# Refining a minibinder against HscA, change by change

The target is HscA from Alphaproteobacteria, a chaperone that assists iron-sulfur protein assembly. The sequence used here may cover only one domain.

Target sequence: MLAVSAEERTTGVAQRIEVKPSYGLSHDDMADMLYDSLEYAEADVTQRLLVEARVEARRNLLALEAALANDGSLLAAAERATLDAARSHLEAAVSGEDRDAINAAAEALEGLSKPFAERRMDRGIREALAGLSVGELESRVGE

Starting binder, 82 residues: SISDEELEEIVEKKSEKKLEKYFKKGLKKAKKSGDIEDLVEAMRELYYVLMNEFAKLVENDYQKNFLAEVIHELIINFIKSQ

The predicted pose of the binder on its target:
């Protein structure tokens, strides 16, 4: 049998299906084999997009977790609770199989986290400038 | 899609003139008013200008957050280098 290597299906789809006319395959048999290959390719793309969405969401969750650990004091208790609920919702979606649910939860979290990101930026700017306000800015600006 | 490293490199290279322009503008205003808050405001304005400028390079929420962190760090490092 030279047409298909079944052992390669779980690790990738690098194997090409070869069909030899000497086996008397009908037009319908060749169409069925082509259809199966196309269906497998579509399922593979769907799985790749789901995995990509999970990876992106997990990276986002990690970055937000670090920001909360460093700058959580910028949020009122009610704001923190709202953000934590949105984080938990996204974490639950990531564990599921629904890419659209992951994307919707991620978008909701992004919207709710935007004020937090803005406050972090503002504080960082103020702190950097405060460290330079003791006459150093005047000497550096000269012209 | 663009890699994290490519995005960071583009942002750093294409932001140099605006960093100097907005810092100089904000500092000039702060010297006139006697209030460093005018410089803070100019740097905050720059952040949003850069976010808008590079928005088309990002395709998803992870890349948006990465862009925000890159721009944030770039502005902070620029201020500290002055």
């Amino acid at each position: 049998m030279l047409a298909v290597s079944a052992e390669e299906r779980t690790t990738g789809v690098a194997q090409r299906i070869e069909v030899k006319p000497s086996y008397g395959l009908s037009h319908d048999d060749m169409a069925d084999m082509l259809y199966d290959s196309l269906e497998y390719a579509e399922a593979d793309v769907t799985q790749r997009l789901l995995v990509e969405a999970r990876v992106e969401a997990r990276r986002n969750l990690l970055a937000l977790e670090a920001a909360l650990a460093n700058d959580g004091s910028l949020l009122a208790a009610a704001e923190r609770a709202t953000l934590d609920a949105a984080r938990s919702h996204l974490e639950a979606a990531v564990s599921g199989e629904d890419r659209d649910a992951i994307n919707a939860a991620a978008e909701a979290l992004e919207g709710l986290s935007k004020p937090f990101a803005e406050r972090r930026m503002d504080r960082g700017i103020r702190e950097a400038l405060a460290g330079l306000s003791v006459g150093e800015l005047e000497s550096r600006v000269g012209e | 899609s663009i890699s994290d490293e490519e995005l960071e490199e583009i942002v750093e290279k294409k932001s140099e003139k605006k960093l100097e322009k907005y810092f100089k503008k904000g500092l000039k205003k702060a010297k006139k008013s006697g209030d460093i808050e005018d410089l803070v405001e100019a740097m905050r304005e720059l952040y949003y200008v850069l976010m808008n400028e590079f928005a088309k390079l990002v395709e998803n929420d992870y890349q948006k957050n990465f862009l925000a962190e890159v721009i944030h760090e770039l502005i902070i490092n620029f201020i500290k280098s002055q």

The site is largely helical. One patch includes target E56, R59 and N60. Another presents nonpolar M121, G124, I125, A128 and L129, bordered by charged E118, D122 and R126. The binder meets them mainly with its second and third helices.

All structures and binding effects here are predictions from computer-built interfaces, not measurements. Each round alters the best design so far, called the template, and is judged against it.

## Round 1: Y48L + Y62E + H72I + I79D

These changes are predicted to be severely damaging. In the template, binder Y48 hydrogen-bonds to target E118, Y62 rests against target E56 and R59, H72 meets target M121, and I79 covers target A128 and L129. The variant cannot be placed reliably. Carboxylates beside target E56 and the nonpolar patch are plausible liabilities, but no change is isolated.

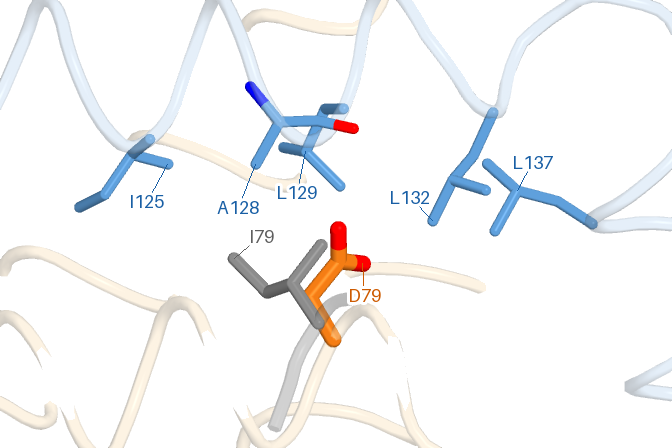
I79D, laid onto the template's pose near target I125, A128 and L129, with the old side chain gray, the new one orange and target residues blue. These views use one predicted model apiece and draw its polar contacts as dashes; the text goes by what most predictions agree on, which may be fewer bonds.

## Round 2: L27T + E37Y + K80L + Q82Y

Predicted binding is weaker with this set, and no dependable pose emerges. The template's L27 contacts target V141 and its E37 forms a salt bridge with target R126, while binder K80 and Q82 only graze target L132 and R140. Losing the charge pair may contribute, though the other changes could share the blame.

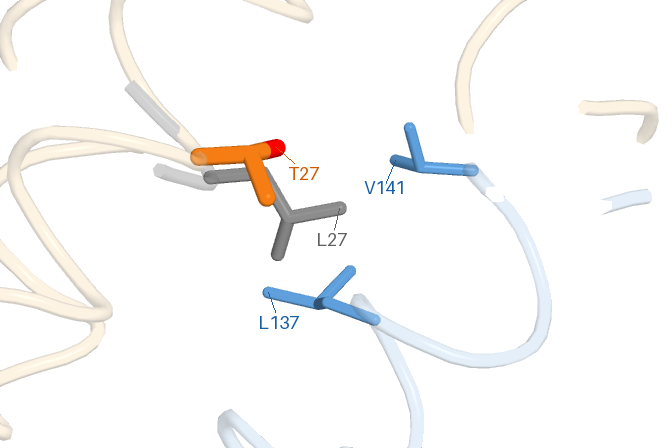
L27T beside target L137 and V141.

## Round 3: Y62F

Y62F is predicted to be tolerated, with no clear gain, so it is not kept. On helix 3, tyrosine lies against target E56 and R59, whereas phenylalanine lies against target E56 and N60. The ring stays engaged, suggesting that the hydroxyl is dispensable.

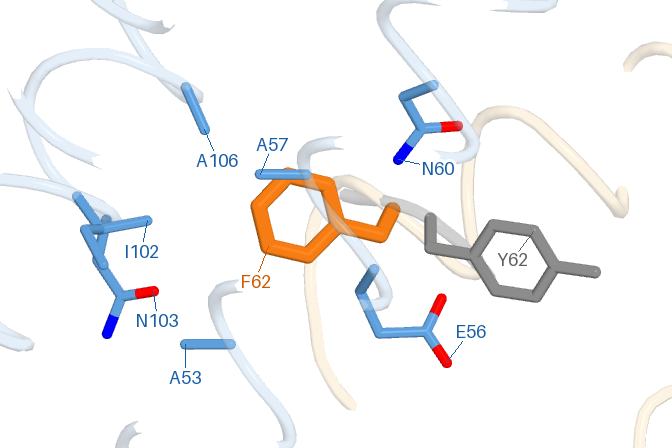
Y62F among target residues including E56 and N60.

## Round 4: D61N

D61N leaves predicted binding about level. The binder's aspartate sits near target E110, another negative charge. Neutral asparagine removes that pairing but only brushes target N60, N103, A106 and E107. Relieving the repulsion is apparently not enough, and the template keeps D61.

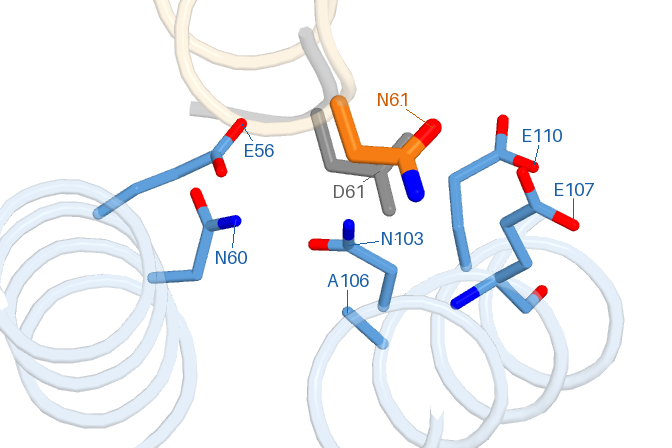
D61N with target N103, A106, E107 and E110.

## Round 5: I36M + Y48R + I76E + I79W

The modelled interaction gets much weaker with this combination, and the binder's placement becomes uncertain. Beforehand, binder I36 skims target L129 and L137, Y48 bonds to target E118, I76 covers target G124 and I125, and I79 covers target A128 and L129. A charge at 76 and a bulky ring at 79 may suit this nonpolar surface poorly, but their effects cannot be separated from the rest.

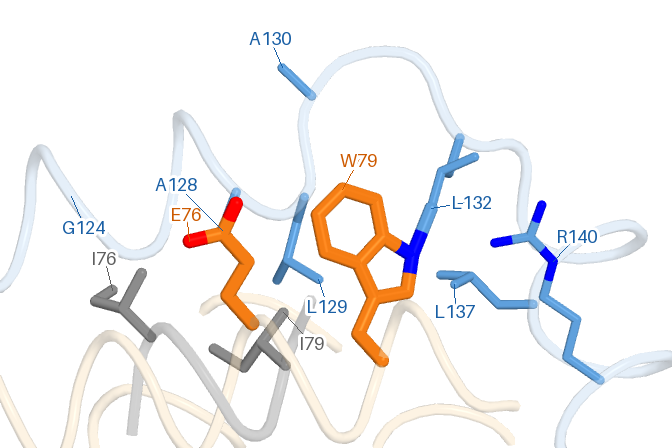
I79W and I76E facing target G124, A128 and L129.

## Round 6: F23M + L39A + R44Y + Y62V

This variant is predicted to bind worse. In the template, binder L39 and, faintly, F23 touch target L129, R44 pairs with target D122, and Y62 leans on target E56 and R59. Shortening the side chains at 39 and 62 could leave gaps, although without a trustworthy pose that remains conjecture.

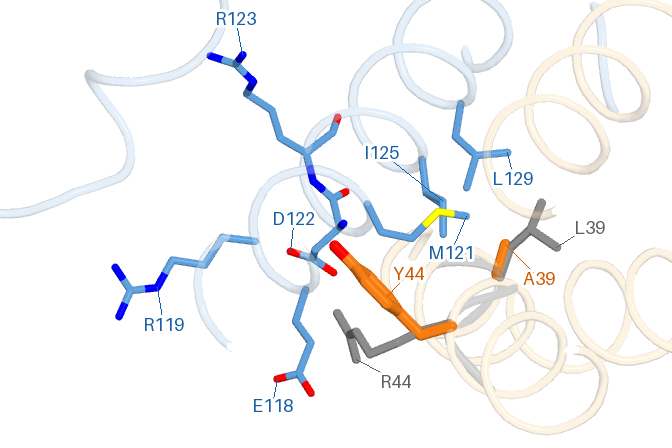
R44Y and L39A, laid onto the template's pose near target M121, D122, I125 and L129.

## Round 7: E69L

E69L is predicted to be damaging. This helix 3 glutamate has no consistent partner on the target in the template, yet the leucine variant finds no convincing pose. The contacts do not explain the loss, which warns against assuming that an apparently idle residue is free to change.

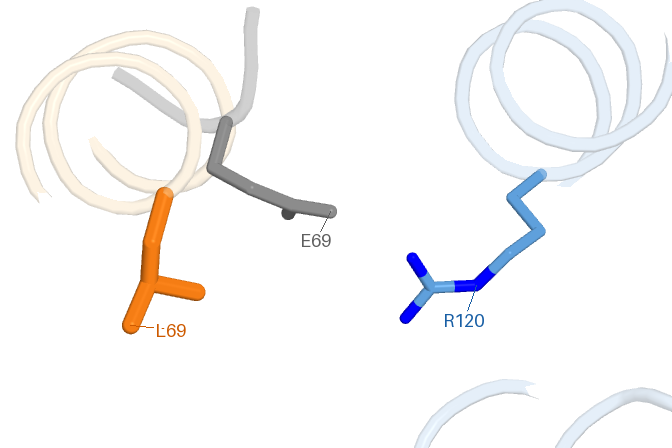
E69L near target R120.

## Round 8: L27E

With L27E, the modelled interaction holds steady. Leucine on helix 1 touches target V141, while glutamate makes no lasting contact. That packing therefore seems to contribute little, and it becomes a less likely explanation for round 2. The template retains leucine.

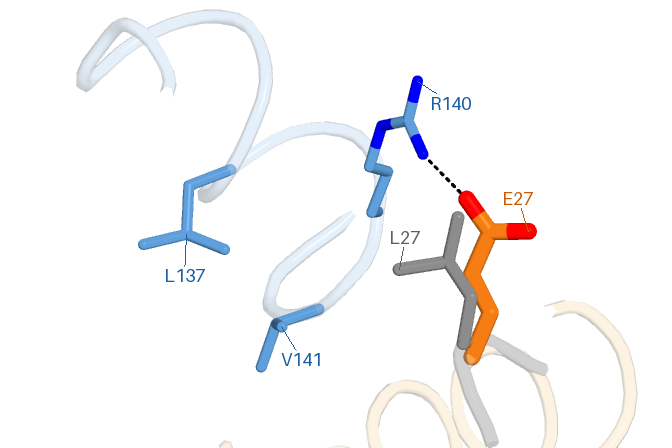
L27E alongside target L137, R140 and V141.

## Round 9: R44K

Predicted binding is much stronger with R44K, which enters the template. Arginine on helix 2 forms a salt bridge with target D122 but also lies near positively charged target R126. Lysine keeps the bridge, avoids that close approach and packs against target M121. Binder Y48 gains contact with M121 too.

Both side chains are positive, but lysine has a smaller tip than arginine's broad guanidinium group. It may let helix 2 settle better around the methionine.

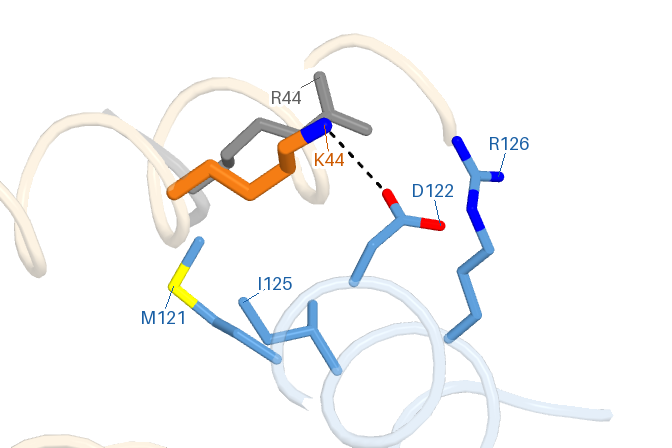
R44K with target M121, D122, I125 and R126.

## Round 10: F23Y

F23Y makes little difference to predicted binding and is set aside. Phenylalanine on helix 1 has no persistent target contact, and tyrosine just reaches target L137. Binder Y48 gains packing with target E118, while K44 comes near target R126. That like-charge approach brings no net penalty here, so charge relief may not be the whole explanation for round 9.

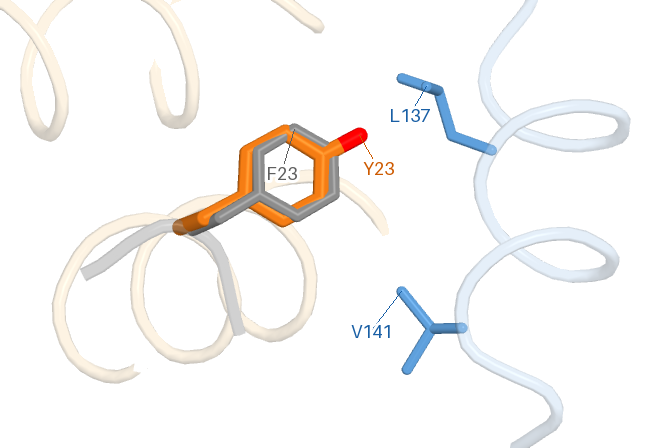
F23Y near target L137 and V141.

## Round 11: V40K + Y62L + N65R + H72D

The resulting design is predicted to bind far worse, and its pose shifts. Binder position 40 leaves target R126 for a salt bridge with E118 and packing on I125. Binder L62 still contacts target E56 and N60 but loses R59. Position 65 trades its hydrogen bond to target N60 for a salt bridge with E110, and position 72 leaves target M121, scarcely reaching A117.

Binder D4 and F66 pick up target R59. However, binder M43 loses target I125, Y48 loses target M121, and E69 loses the salt bridge it makes with target R120 in the current template. The new charge pairs apparently cannot make up for the disrupted central contacts.

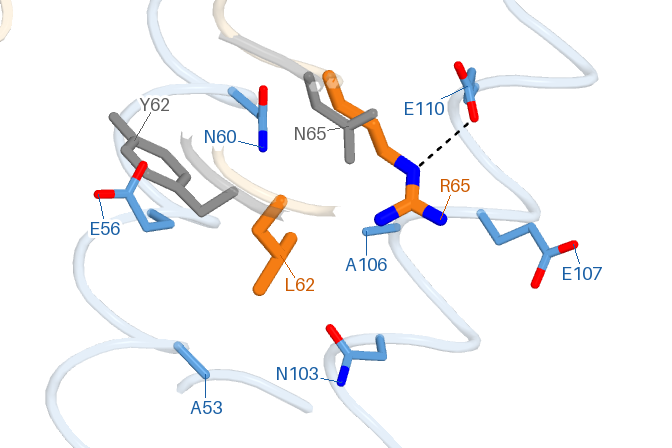
Y62L and N65R near target E56, N60, E107 and E110, with the old binder laid onto the new pose.

## Round 12: E37W

E37W is predicted to be highly damaging. Glutamate on helix 2 forms a salt bridge with target R126. Tryptophan still lies against that arginine but cannot offset its charge. This single change suggests that the position needs charge complementarity more than contact area, a reading that also fits E37Y in round 2.

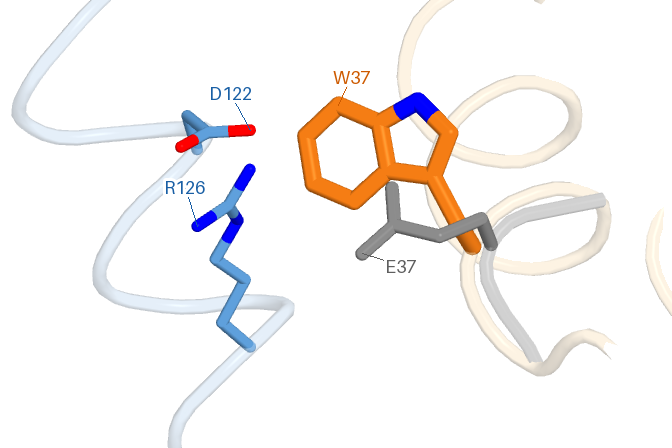
E37W beside target D122 and R126.

## Round 13: N60G

Predicted binding is essentially unchanged by N60G in the binder's loop. Asparagine packs against and hydrogen-bonds to target E56, which glycine hardly touches. Binder D61 and Y62 gain backbone hydrogen bonds to that glutamate, possibly compensating. The change is not carried forward.

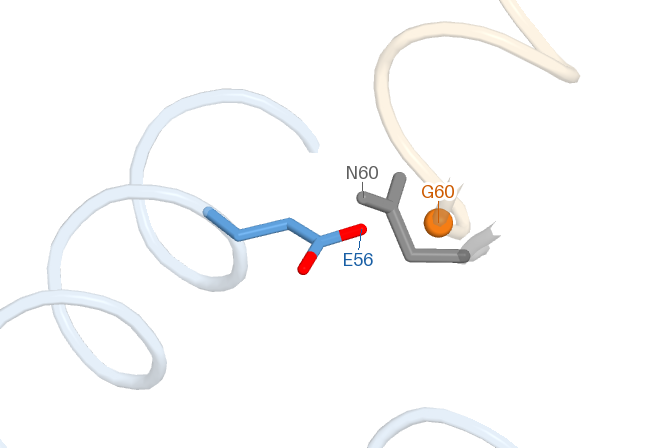
Binder N60G next to target E56.

## Round 14: K44E

K44E is predicted to be tolerated, and lysine stays in the template. Glutamate replaces the salt bridge to target D122 with a like-charge approach, yet it packs against D122 and still meets target M121. The bridge thus appears dispensable. Lysine and glutamate share the M121 contact that arginine lacks, making fit a likelier explanation than charge at this position.

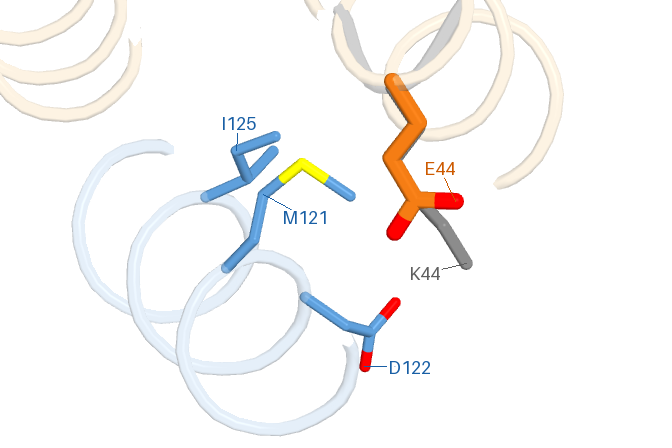
K44E with target M121, D122 and I125.

## Round 15: H72N

The modelled interaction gets stronger with H72N, which joins R44K in the template. Both histidine and asparagine contact target M121, so the visible differences lie elsewhere. Binder Y48 gains packing with target E118, and binder I75 takes over from I76 against target I125. A smaller, neutral side chain may allow helix 3 to seat more comfortably.

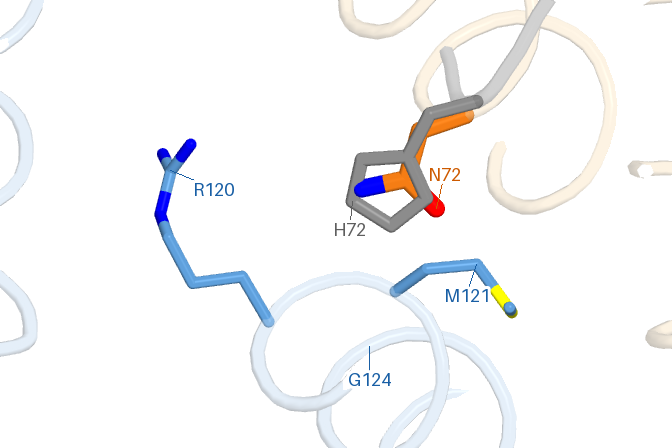
H72N facing target R120, M121 and G124.

## Round 16: L46A + D61R + N65I + I76V

Together these changes are predicted to be advantageous, and all are adopted. Binder D61 hydrogen-bonds to the backbone of target E107 but sits against negative E110. Arginine instead forms a salt bridge with target E110, lies along A106 and E107, and makes a backbone hydrogen bond to E56. Binder K64 also pairs with target E110.

Binder I65 replaces a hydrogen bond to target N60 with packing, V76 preserves the contact with target G124, and position 46 has no steady contact either way. Binder K44 gains target I125, Y48 loses its packing with target E118, and Y62 exchanges packing with target E56 and N60 for a backbone hydrogen bond to the latter. Better charge matching is a plausible source of the gain, but no variant tests D61R alone.

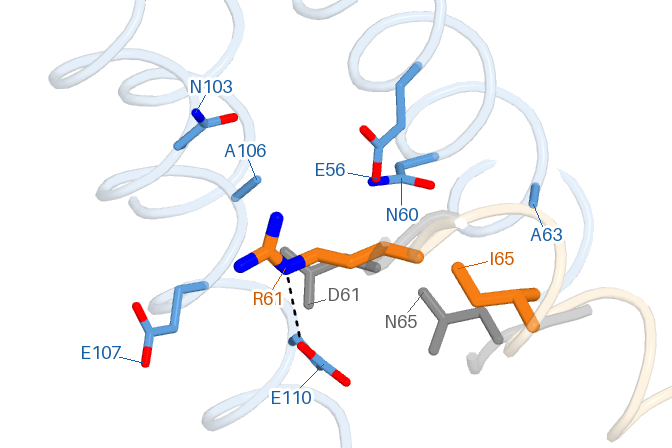
D61R and N65I among target E56, N60, A106, E107 and E110.

## Round 17: Y47H

The Y47H variant is predicted to bind about as well as the template, which keeps tyrosine. Either ring on helix 2 rests against target M121, so the smaller one seems sufficient. Binder R61 loses its packing against target E110 without an evident net cost.

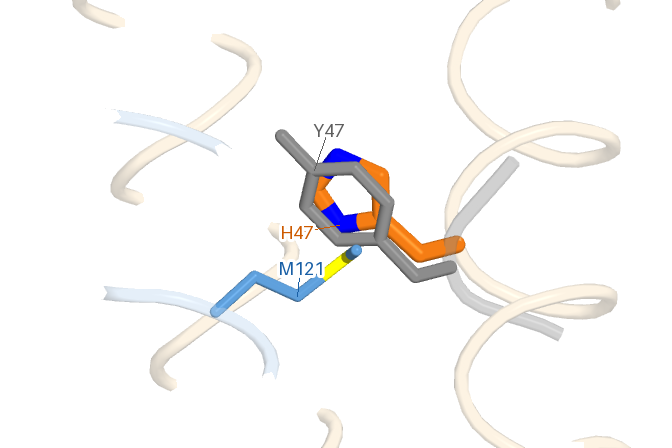
Y47H against target M121.

## Round 18: E16R

E16R is predicted to be neutral and is not retained. Neither side chain on helix 1 makes a sustained contact with the target, which probably explains why reversing the charge matters so little.

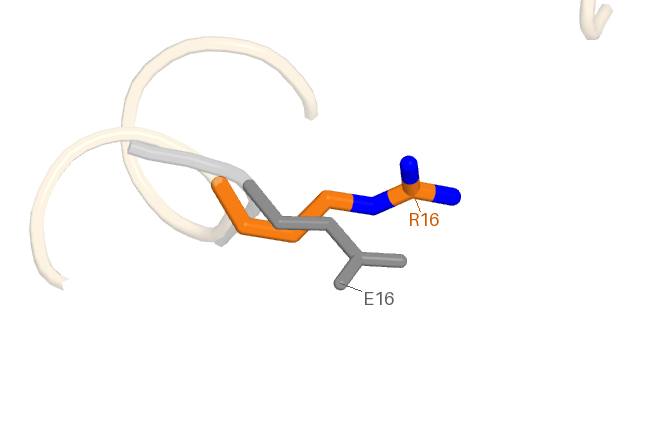
E16R, with no target residue close enough to be drawn.

## Round 19: I36V

I36V leaves the modelled interaction much as it was, and the template stands. Isoleucine lightly touches target L132, V134 and L137, while valine grazes target V141, which binder A30 now also contacts. Such glancing contacts appear interchangeable.

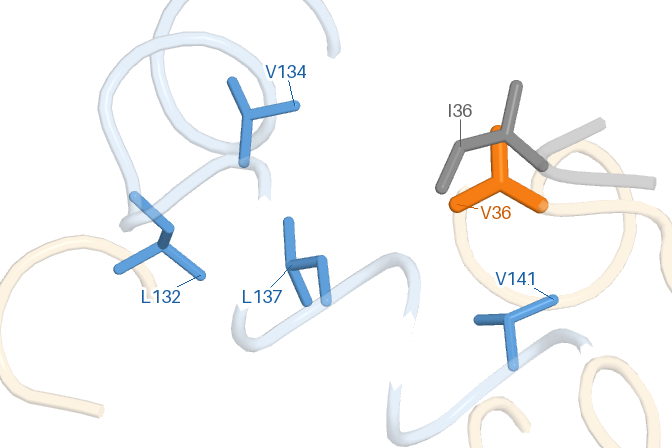
I36V near target L132, V134, L137 and V141.

## The resulting design

The best design carries R44K + L46A + D61R + N65I + H72N + I76V. Its predicted binding is much stronger than that of the starting binder, and its interface is modelled with confidence.

Final sequence: SISDEELEEIVEKKSEKKLEKYFKKGLKKAKKSGDIEDLVEAMKEAYYVLMNEFAKLVENRYQKIFLAEVINELIVNFIKSQ

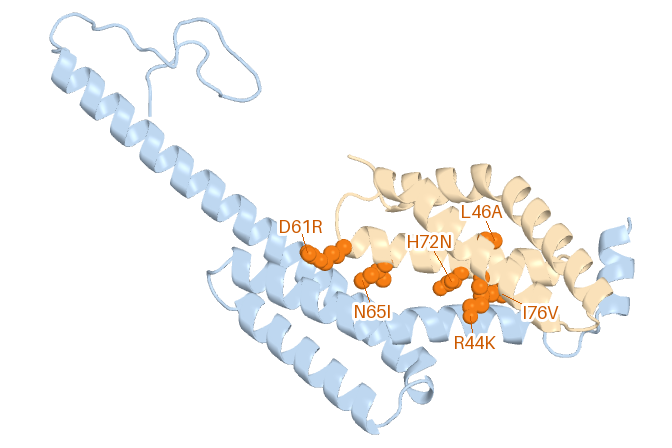
The final complex, with the target pale blue, the binder pale orange and side chains that differ from the start as orange spheres.

## What this target wants from a binder

The predictions favor a nonpolar center, with binder L39, V40, M43, I75, V76 and I79 covering target G124, I125, A128 and L129. Around target M121, they favor lysine or glutamate over arginine at binder position 44, and asparagine over histidine at 72. Rings at 47 and 48 complete that pocket, with either tyrosine or histidine serving at 47.

At the edges, they favor glutamates at binder positions 37 and 69, opposite target R126 and R120. Positive side chains at 61 and 64 complement target E110, and isoleucine at 65 meets target N60, though that evidence comes from a combined change. Either tyrosine or phenylalanine fits binder position 62.

The predictions argue against replacing binder E37 or E69 with hydrophobic residues. They also disfavor charges at 40, 72, 76 or 79: every variant with one is predicted to bind far worse, although each carries other changes too. Single changes at the peripheral binder positions 16, 23, 27, 36 and 60 make little predicted difference.